# Editing a nanobody against a RelE/ParE family toxin

The starting design is a 118-residue nanobody that sits mainly against the strands and loops of its target, a type II toxin-antitoxin system RelE/ParE family toxin from Streptomycetaceae. All structures and binding effects here are computed, not measured.

Target: MSYRVQYTNQAEDGLKPLSAAQIRTFKNAVDSSIGRDPYSSGSSQVGNDRDRREATVSGVFVRYTVSAGVLVVTVTRTVAW

Starting binder: EVQLVESGGGVVQPGRSLRLSCAASGFTISDYTMHWVRQAPGKGLEWIGNIWSNGYIDYNPSLKSLVTISRDDSTNTLYLQMNSLRAEDTAIYYCARPPDDDDGEIYWGKGTLVTVSS

Here is the predicted structure of the unmutated complex.
Amino acid sequence: MSYRVQYTNQAEDGLKPLSAAQIRTFKNAVDSSIGRDPYSSGSSQVGNDRDRREATVSGVFVRYTVSAGVLVVTVTRTVAW
Amino acid sequence: EVQLVESGGGVVQPGRSLRLSCAASGFTISDYTMHWVRQAPGKGLEWIGNIWSNGYIDYNPSLKSLVTISRDDSTNTLYLQMNSLRAEDTAIYYCARPPDDDDGEIYWGKGTLVTVSS
């Protein structure tokens, strides 16, 4: 089951250090990892909220929320180091 | 106040090992994902890896065989072990903590310089 991944304006701003090609590669990697299973072992919950999660994808720090009832992942913060 | 202070840098010969420390104050290090990042002279930032609050560790695949991240909760200190150092590992090494709020600033350490020179 696949989740639709969407990005807040703030999350998009965090990707600005990357080239357009790097952003495309990153978003594809998010779709195929977090989008396939947002609760997988490659992510960690933030505090006590199972649906507020962190991961590193293609070297980019990602913070996101999971709306399992509608199969949506919302990326709320990115840091492209 | 949140502070991150790296130490352990210096001049080392190629092929040697070095352990960097990041002393944290103002917060409990095990409550946050902690990152190591480096910047070689004239280059951009390169992510080395992170350790999650639960102890799980991610590495930059290009560096995974050369580095080990660990954390000592009793001393509130993050470590980076680097092995088989090369000239291209010359960089300023920073530890970093993500902000509490999604729109907050990243907390950066002061950095510690590692120079790999024969």
């Amino acid at each position: 089951m696949s989740y639709r991944v969407q990005y807040t304006n703030q999350a998009e701003d965090g990707l600005k250090p990357l080239s357009a090609a790097q952003i495309r590669t990153f978003k594809n990697a998010v779709d195929s990892s977090i989008g396939r299973d947002p609760y997988s072992s490659g992510s960690s919950q933030v505090g006590n909220d199972r649906d507020r999660r962190e991961a590193t994808v293609s070297g980019v720090f990602v913070r996101y929320t999971v709306s399992a009832g509608v199969l949506v992942v919302t990326v709320t913060r990115t840091v492209a180091w | 106040e949140v502070q991150l202070v790296e130490s352990g840098g210096g001049v080392v010969q190629p092929g040697r090992s070095l352990r960097l420390s990041c002393a944290a104050s103002g917060f409990t290090i095990s409550d946050y994902t902690m990152h190591w990042v480096r910047q070689a002279p004239g280059k951009g930032l390169e992510w080395i890896g992170n350790i999650w609050s639960n102890g799980y560790i991610d590495y930059n695949p290009s560096l995974k065989s050369l580095v080990t991240i660990s954390r000592d909760d009793s001393t509130n200190t993050l470590y980076l072990q680097m092995n088989s150092l090369r000239a291209e590992d010359t960089a300023i090494y920073y530890c970093a903590r993500p902000p509490d709020d999604d729109d907050g600033e990243i907390y950066w350490g002061k950095g510690t310089l590692v120079t790999v020179s024969s």

Numbering is sequential along each chain, not by an antibody scheme. The binder's CDR3 loop meets target R52, R63 and R77, while CDR2 lies against target S44 and T56. Framework, CDR1 and CDR3 residues surround target W81. Each trial edits the best design so far, called the reference.

## Trial 1: T28S

Binder T28, in CDR1, has no steady contact with the target. Is T28S worth making?

Not for binding: no change is expected, and T28 stays. Serine makes no steady contact either, so the lost methyl group probably matters little.

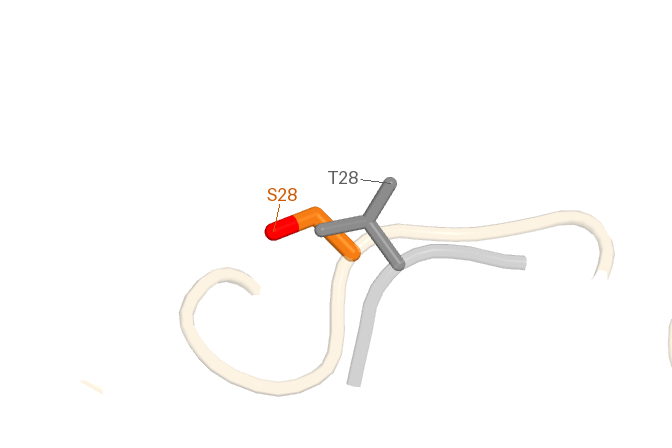
T28S, with no target residue near enough to draw; close-ups show old side chains in gray, new ones in orange and target residues in blue. Each close-up shows one of several predicted models, with close polar atoms joined by dashes; a bond that most other predictions lack is treated as absent in the text.

## Trial 2: P98L

Binder P98, in CDR3, rests against target F61. Following P98L, how does the binder compare with the reference?

It is predicted to bind better and becomes the reference. Leucine keeps target F61 and also reaches W81, probably burying more of these aromatic rings with its longer nonpolar side chain.

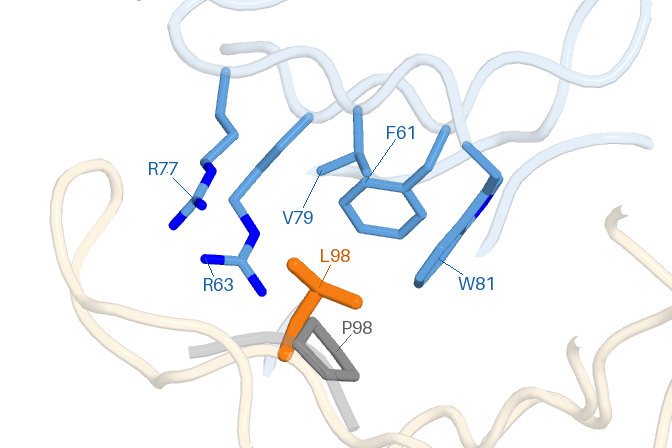
P98L with target F61, R63, R77, V79 and W81.

## Trial 3: T33A

Binder T33, in CDR1, hydrogen-bonds to target E54. Does T33A tend to improve or spoil binding?

It improves predicted binding and is carried forward. Alanine gives up the hydrogen bond and only grazes target E54, so the contacts do not explain the gain.

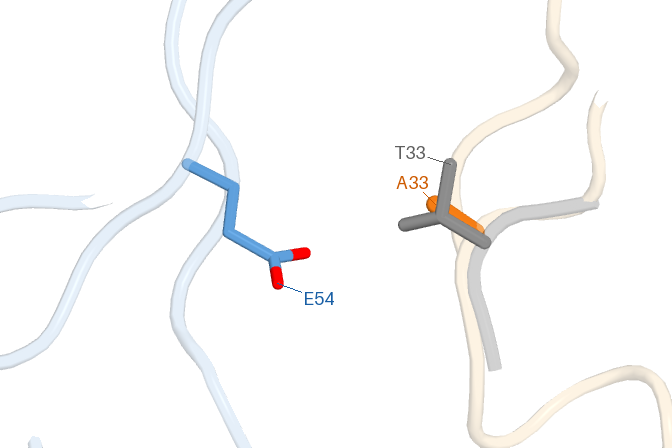
T33A beside target E54.

## Trial 4: D103A

Binder D103, in CDR3, only brushes target Q10 and R77. Can D103A be regarded as beneficial?

No, it is predicted to be inconsequential, and the reference stands. Alanine makes the same light contacts, though binder D102 stops packing against target T76. The charge of binder D103 seems dispensable.

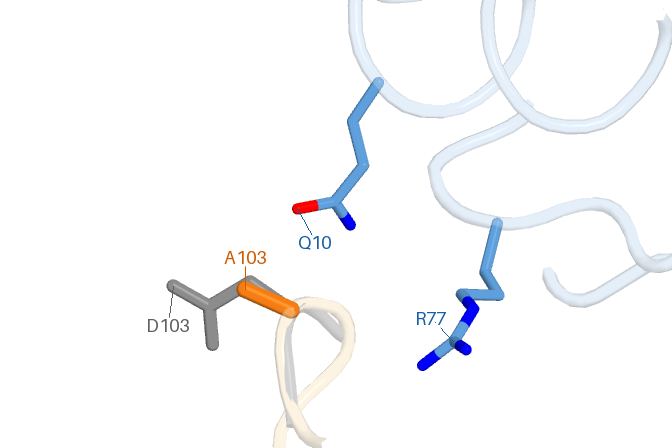
D103A near target Q10 and R77.

## Trial 5: P99F

Binder P99, in CDR3, makes a backbone hydrogen bond to target R63. Would you regret ordering P99F?

Probably; modelled binding gets far worse. Phenylalanine keeps the bond and packs against target F61, R63, R77 and V79, but packing is lost between binder H35 and target F61, and between binder D102 and target T76. The bulky ring may displace its neighbours.

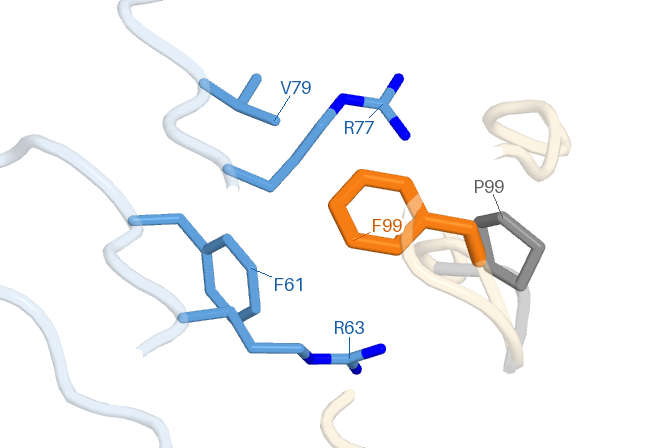
P99F among target F61, R63, R77 and V79.

## Trial 6: D100L

In the reference, binder D100 in CDR3 makes backbone hydrogen bonds to target R52 and R63. Is D100L worth a try?

Probably not; binding is predicted to fall sharply. Both bonds survive, but binder H35 loses target F61 and binder I106 loses target W81. An acid probably suits these arginines better than a hydrophobic group does.

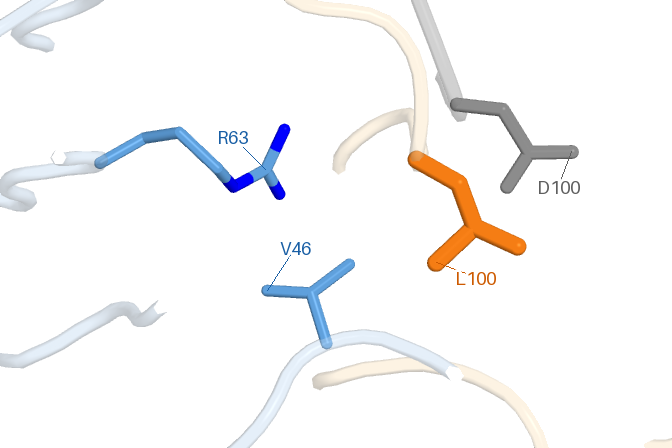
D100L with target V46 and R63.

## Trial 7: D102E

Binder D102, in CDR3, forms salt bridges with target R52 and R63 and backbone hydrogen bonds to Q10 and R77. It also packs against and hydrogen-bonds to target T76. How does binding compare after D102E?

It is computed to be worse than the reference's. Glutamate keeps every contact and adds packing against target R63, so the contacts offer no explanation. Its extra length may strain the fit.

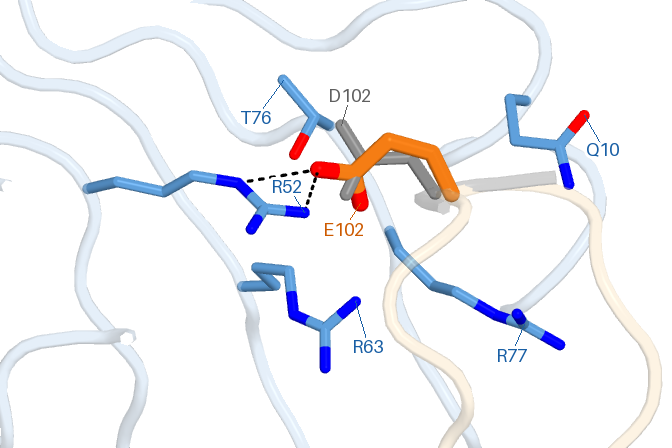
D102E with target Q10, R52, R63, T76 and R77.

## Trial 8: L98P

Binder L98 now lies against target F61, R77 and W81. Does the reversal, L98P, tend to improve or spoil binding?

It spoils predicted binding badly, so leucine stays. Proline touches only target F61, supporting the idea that leucine's reach matters.

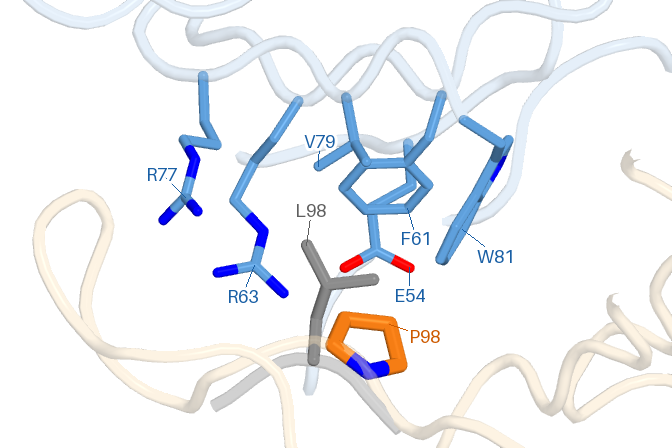
L98P with target E54, F61, R63, R77, V79 and W81.

## Trial 9: P99E

Binder P99 meets target R63 through a backbone hydrogen bond. Can P99E be considered beneficial?

No, it is predicted to be detrimental. The bond persists, and binder D101 gains a backbone hydrogen bond to target R77. Since glutamate and phenylalanine both lose despite added contacts, proline's rigid ring may be shaping the loop.

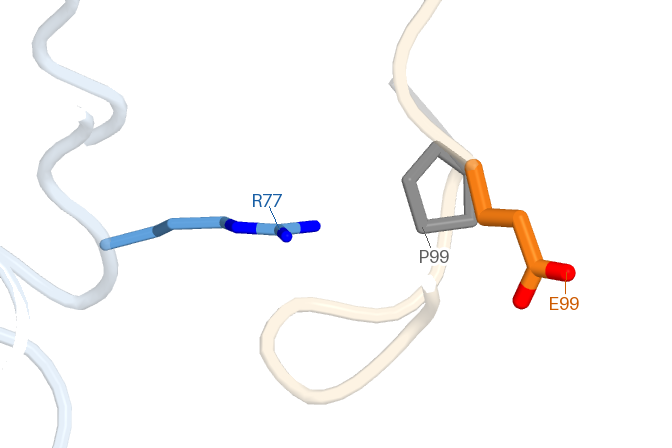
P99E beside target R77.

## Trial 10: D102W

Binder D102 pairs with target R52 and R63 and also contacts Q10, T76 and R77. Is D102W an order you would regret?

Probably; predicted binding is far worse. Tryptophan packs against target V46, R52, R63 and Y64, but the salt bridges vanish, as do binder D100's backbone hydrogen bonds. Added bulk apparently cannot replace charge pairing.

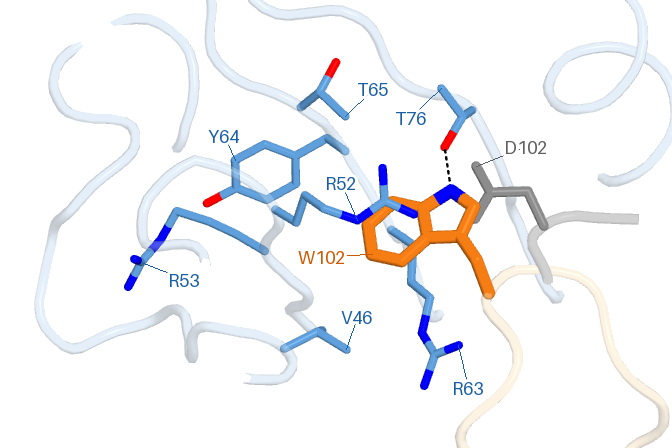
D102W with target V46, R52, R63, Y64 and T76.

## Trial 11: D100N

Binder D100 has backbone hydrogen bonds to target R52 and R63. Is D100N worth it?

Probably not; a large drop in binding is predicted. Both bonds remain, while binder I106 loses target W81. Asparagine is similar in size but, like leucine, uncharged, suggesting that negative charge helps here even without a salt bridge.

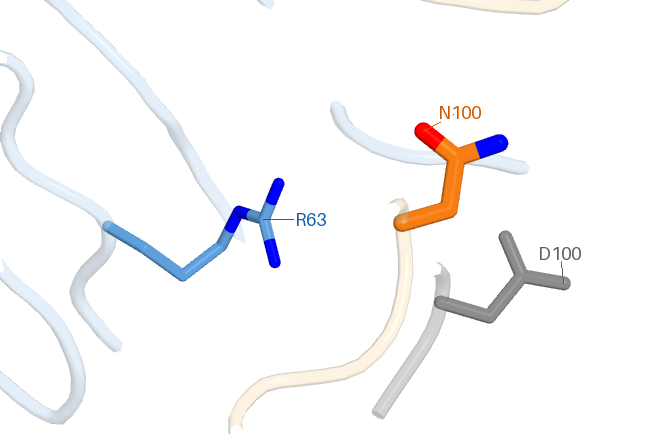
D100N beside target R63.

## Trial 12: H35L

Binder H35, in CDR1, sits against target F61 and W81. Following H35L, how does the binder compare?

It is predicted to bind far worse than the reference. No reliable pose emerges, so the new contacts are unknown. Histidine's flat ring may fit these aromatic neighbours in a way that branched leucine cannot.

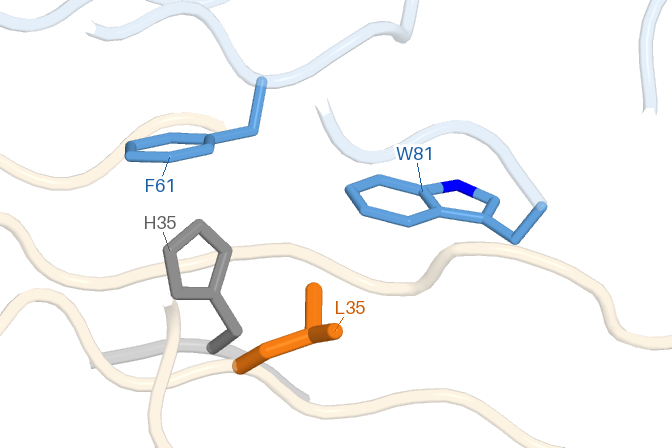
H35L with target F61 and W81.

## Trial 13: G104E

Binder G104, in CDR3, makes a backbone hydrogen bond to target R77. Would G104E improve or spoil binding?

It is expected to spoil it severely, and the binder cannot be placed with confidence. The loop may need glycine's small size or backbone freedom.

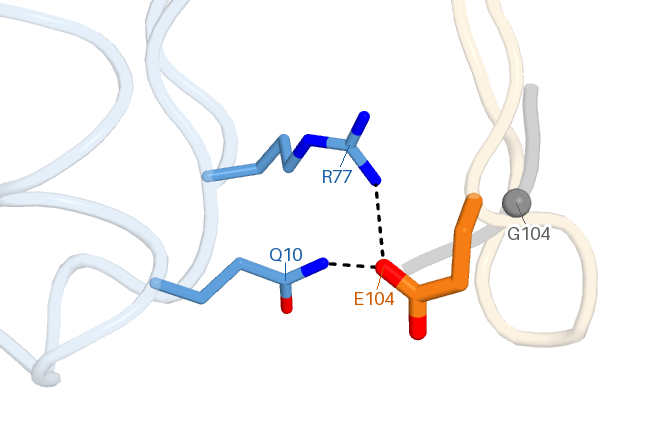
G104E near target Q10 and R77.

## Trial 14: D103H

Binder D103 lightly touches target Q10 and R77. Does D103H count as beneficial?

No, it is detrimental to modelled binding. Histidine hydrogen-bonds to and packs against target Q10, while binder D102 loses its packing against target T76. Alanine causes that same loss without penalty, so the contacts leave this decline unexplained.

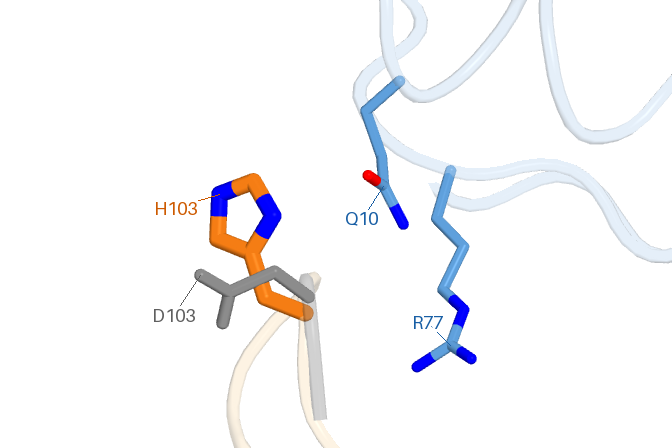
D103H near target Q10 and R77.

## Trial 15: D102Q

Binder D102 holds target R52 and R63 through salt bridges. Would ordering D102Q bring regret?

Probably; computed binding gets far worse, with no dependable pose. Glutamine is about the size of glutamate, whose penalty is milder, so losing the charge is the likely cause.

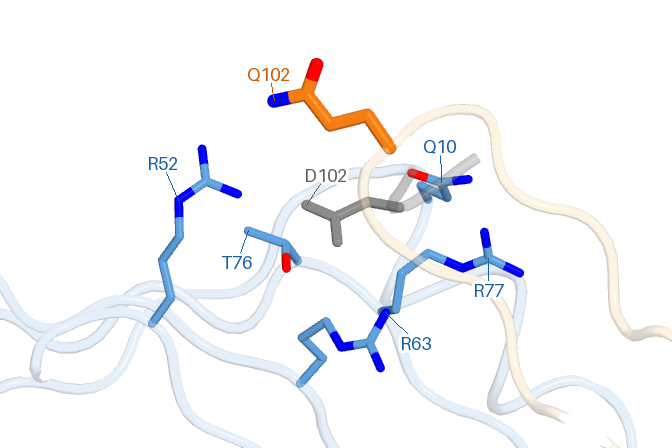
D102Q with target Q10, R52, R63, T76 and R77.

## Trial 16: S53Y

Binder S53, in CDR2, hydrogen-bonds to target S44 in the reference. Is S53Y worthwhile?

Probably not; binding is predicted to fall steeply. The binder's placement becomes uncertain, perhaps because tyrosine is too large to sit beside this target loop.

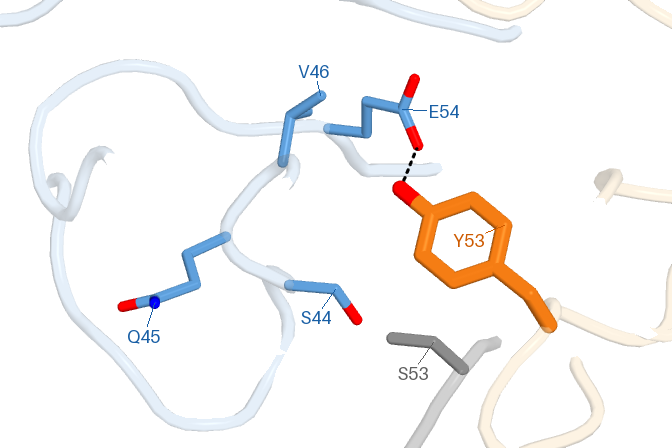
S53Y with target S44, Q45, V46 and E54.

## Trial 17: W52F

Binder W52, in CDR2, covers target S44, E54, A55, T56 and F61. After W52F, how does the binder compare with the reference?

It is predicted to bind better and becomes the reference. Phenylalanine keeps all those contacts except target T56. Binder N54 gains hydrogen bonds to target S43 and S44 and packs against the latter, suggesting that the smaller ring lets CDR2 settle closer.

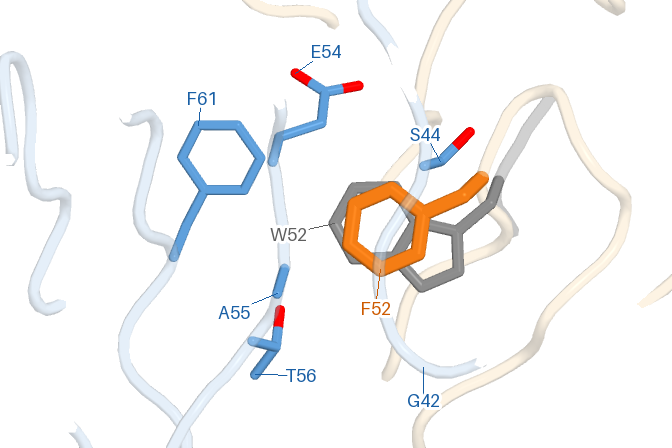
W52F with target G42, S44, E54, A55, T56 and F61.

## Trial 18: F52S

Binder F52 packs against target S44, E54, A55 and F61. Does F52S tend to help or harm binding?

It greatly harms predicted binding, so phenylalanine stays. Serine trades the ring's packing for a hydrogen bond to target S44. Binder N54 also forms a new bond there, but it and binder S53 lose their earlier ones. The ring probably both fills space and positions CDR2.

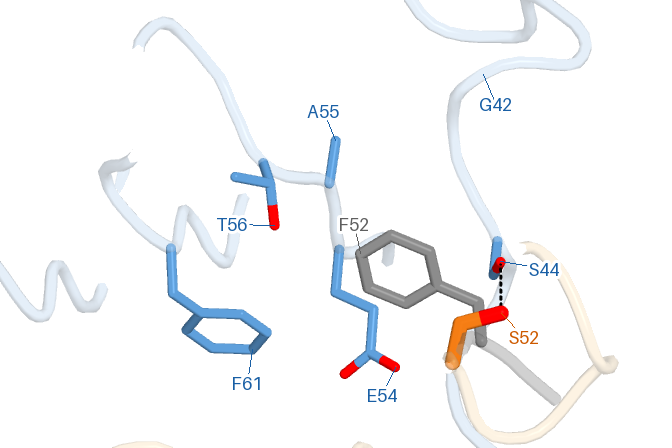
F52S with target G42, S44, E54, A55, T56 and F61.

## What this target wants from a binder

The best design comes from trial 17 and carries T33A, W52F and P98L. It is predicted to bind far better than the start, with a confidently modelled interface.

Final binder: EVQLVESGGGVVQPGRSLRLSCAASGFTISDYAMHWVRQAPGKGLEWIGNIFSNGYIDYNPSLKSLVTISRDDSTNTLYLQMNSLRAEDTAIYYCARLPDDDDGEIYWGKGTLVTVSS

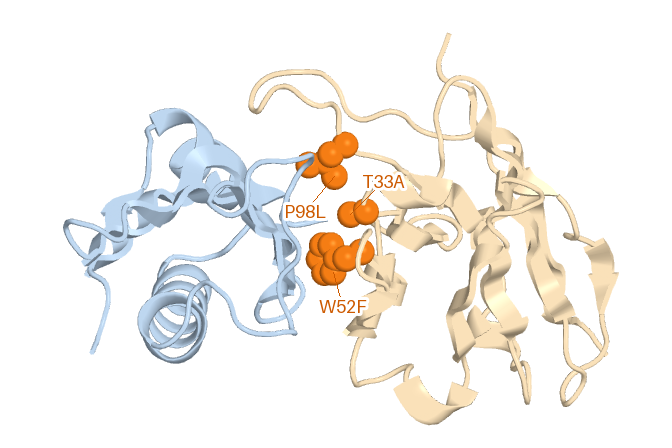
The final complex, with the target pale blue, the binder pale orange and side chains that differ from the start as orange spheres.

Facing the target's arginines, the predictions favor short acidic side chains at binder positions 100 and 102, with P99 and G104 probably preserving the loop's shape. Against target F61 and W81, they favor leucine at binder position 98 and histidine at 35. Binder V37, W47, A96, I106 and W108 also enclose target W81, though none is edited here.

Near target S44 and E54, the predictions favor phenylalanine at binder position 52, serine at 53 and alanine at 33. Binder position 28 tolerates serine, and 103 tolerates alanine but not histidine. The edits to avoid are those that neutralize binder D100 or D102, lengthen D102, replace P99, G104 or H35, put bulk at 53, or strip the packing from 52 or 98.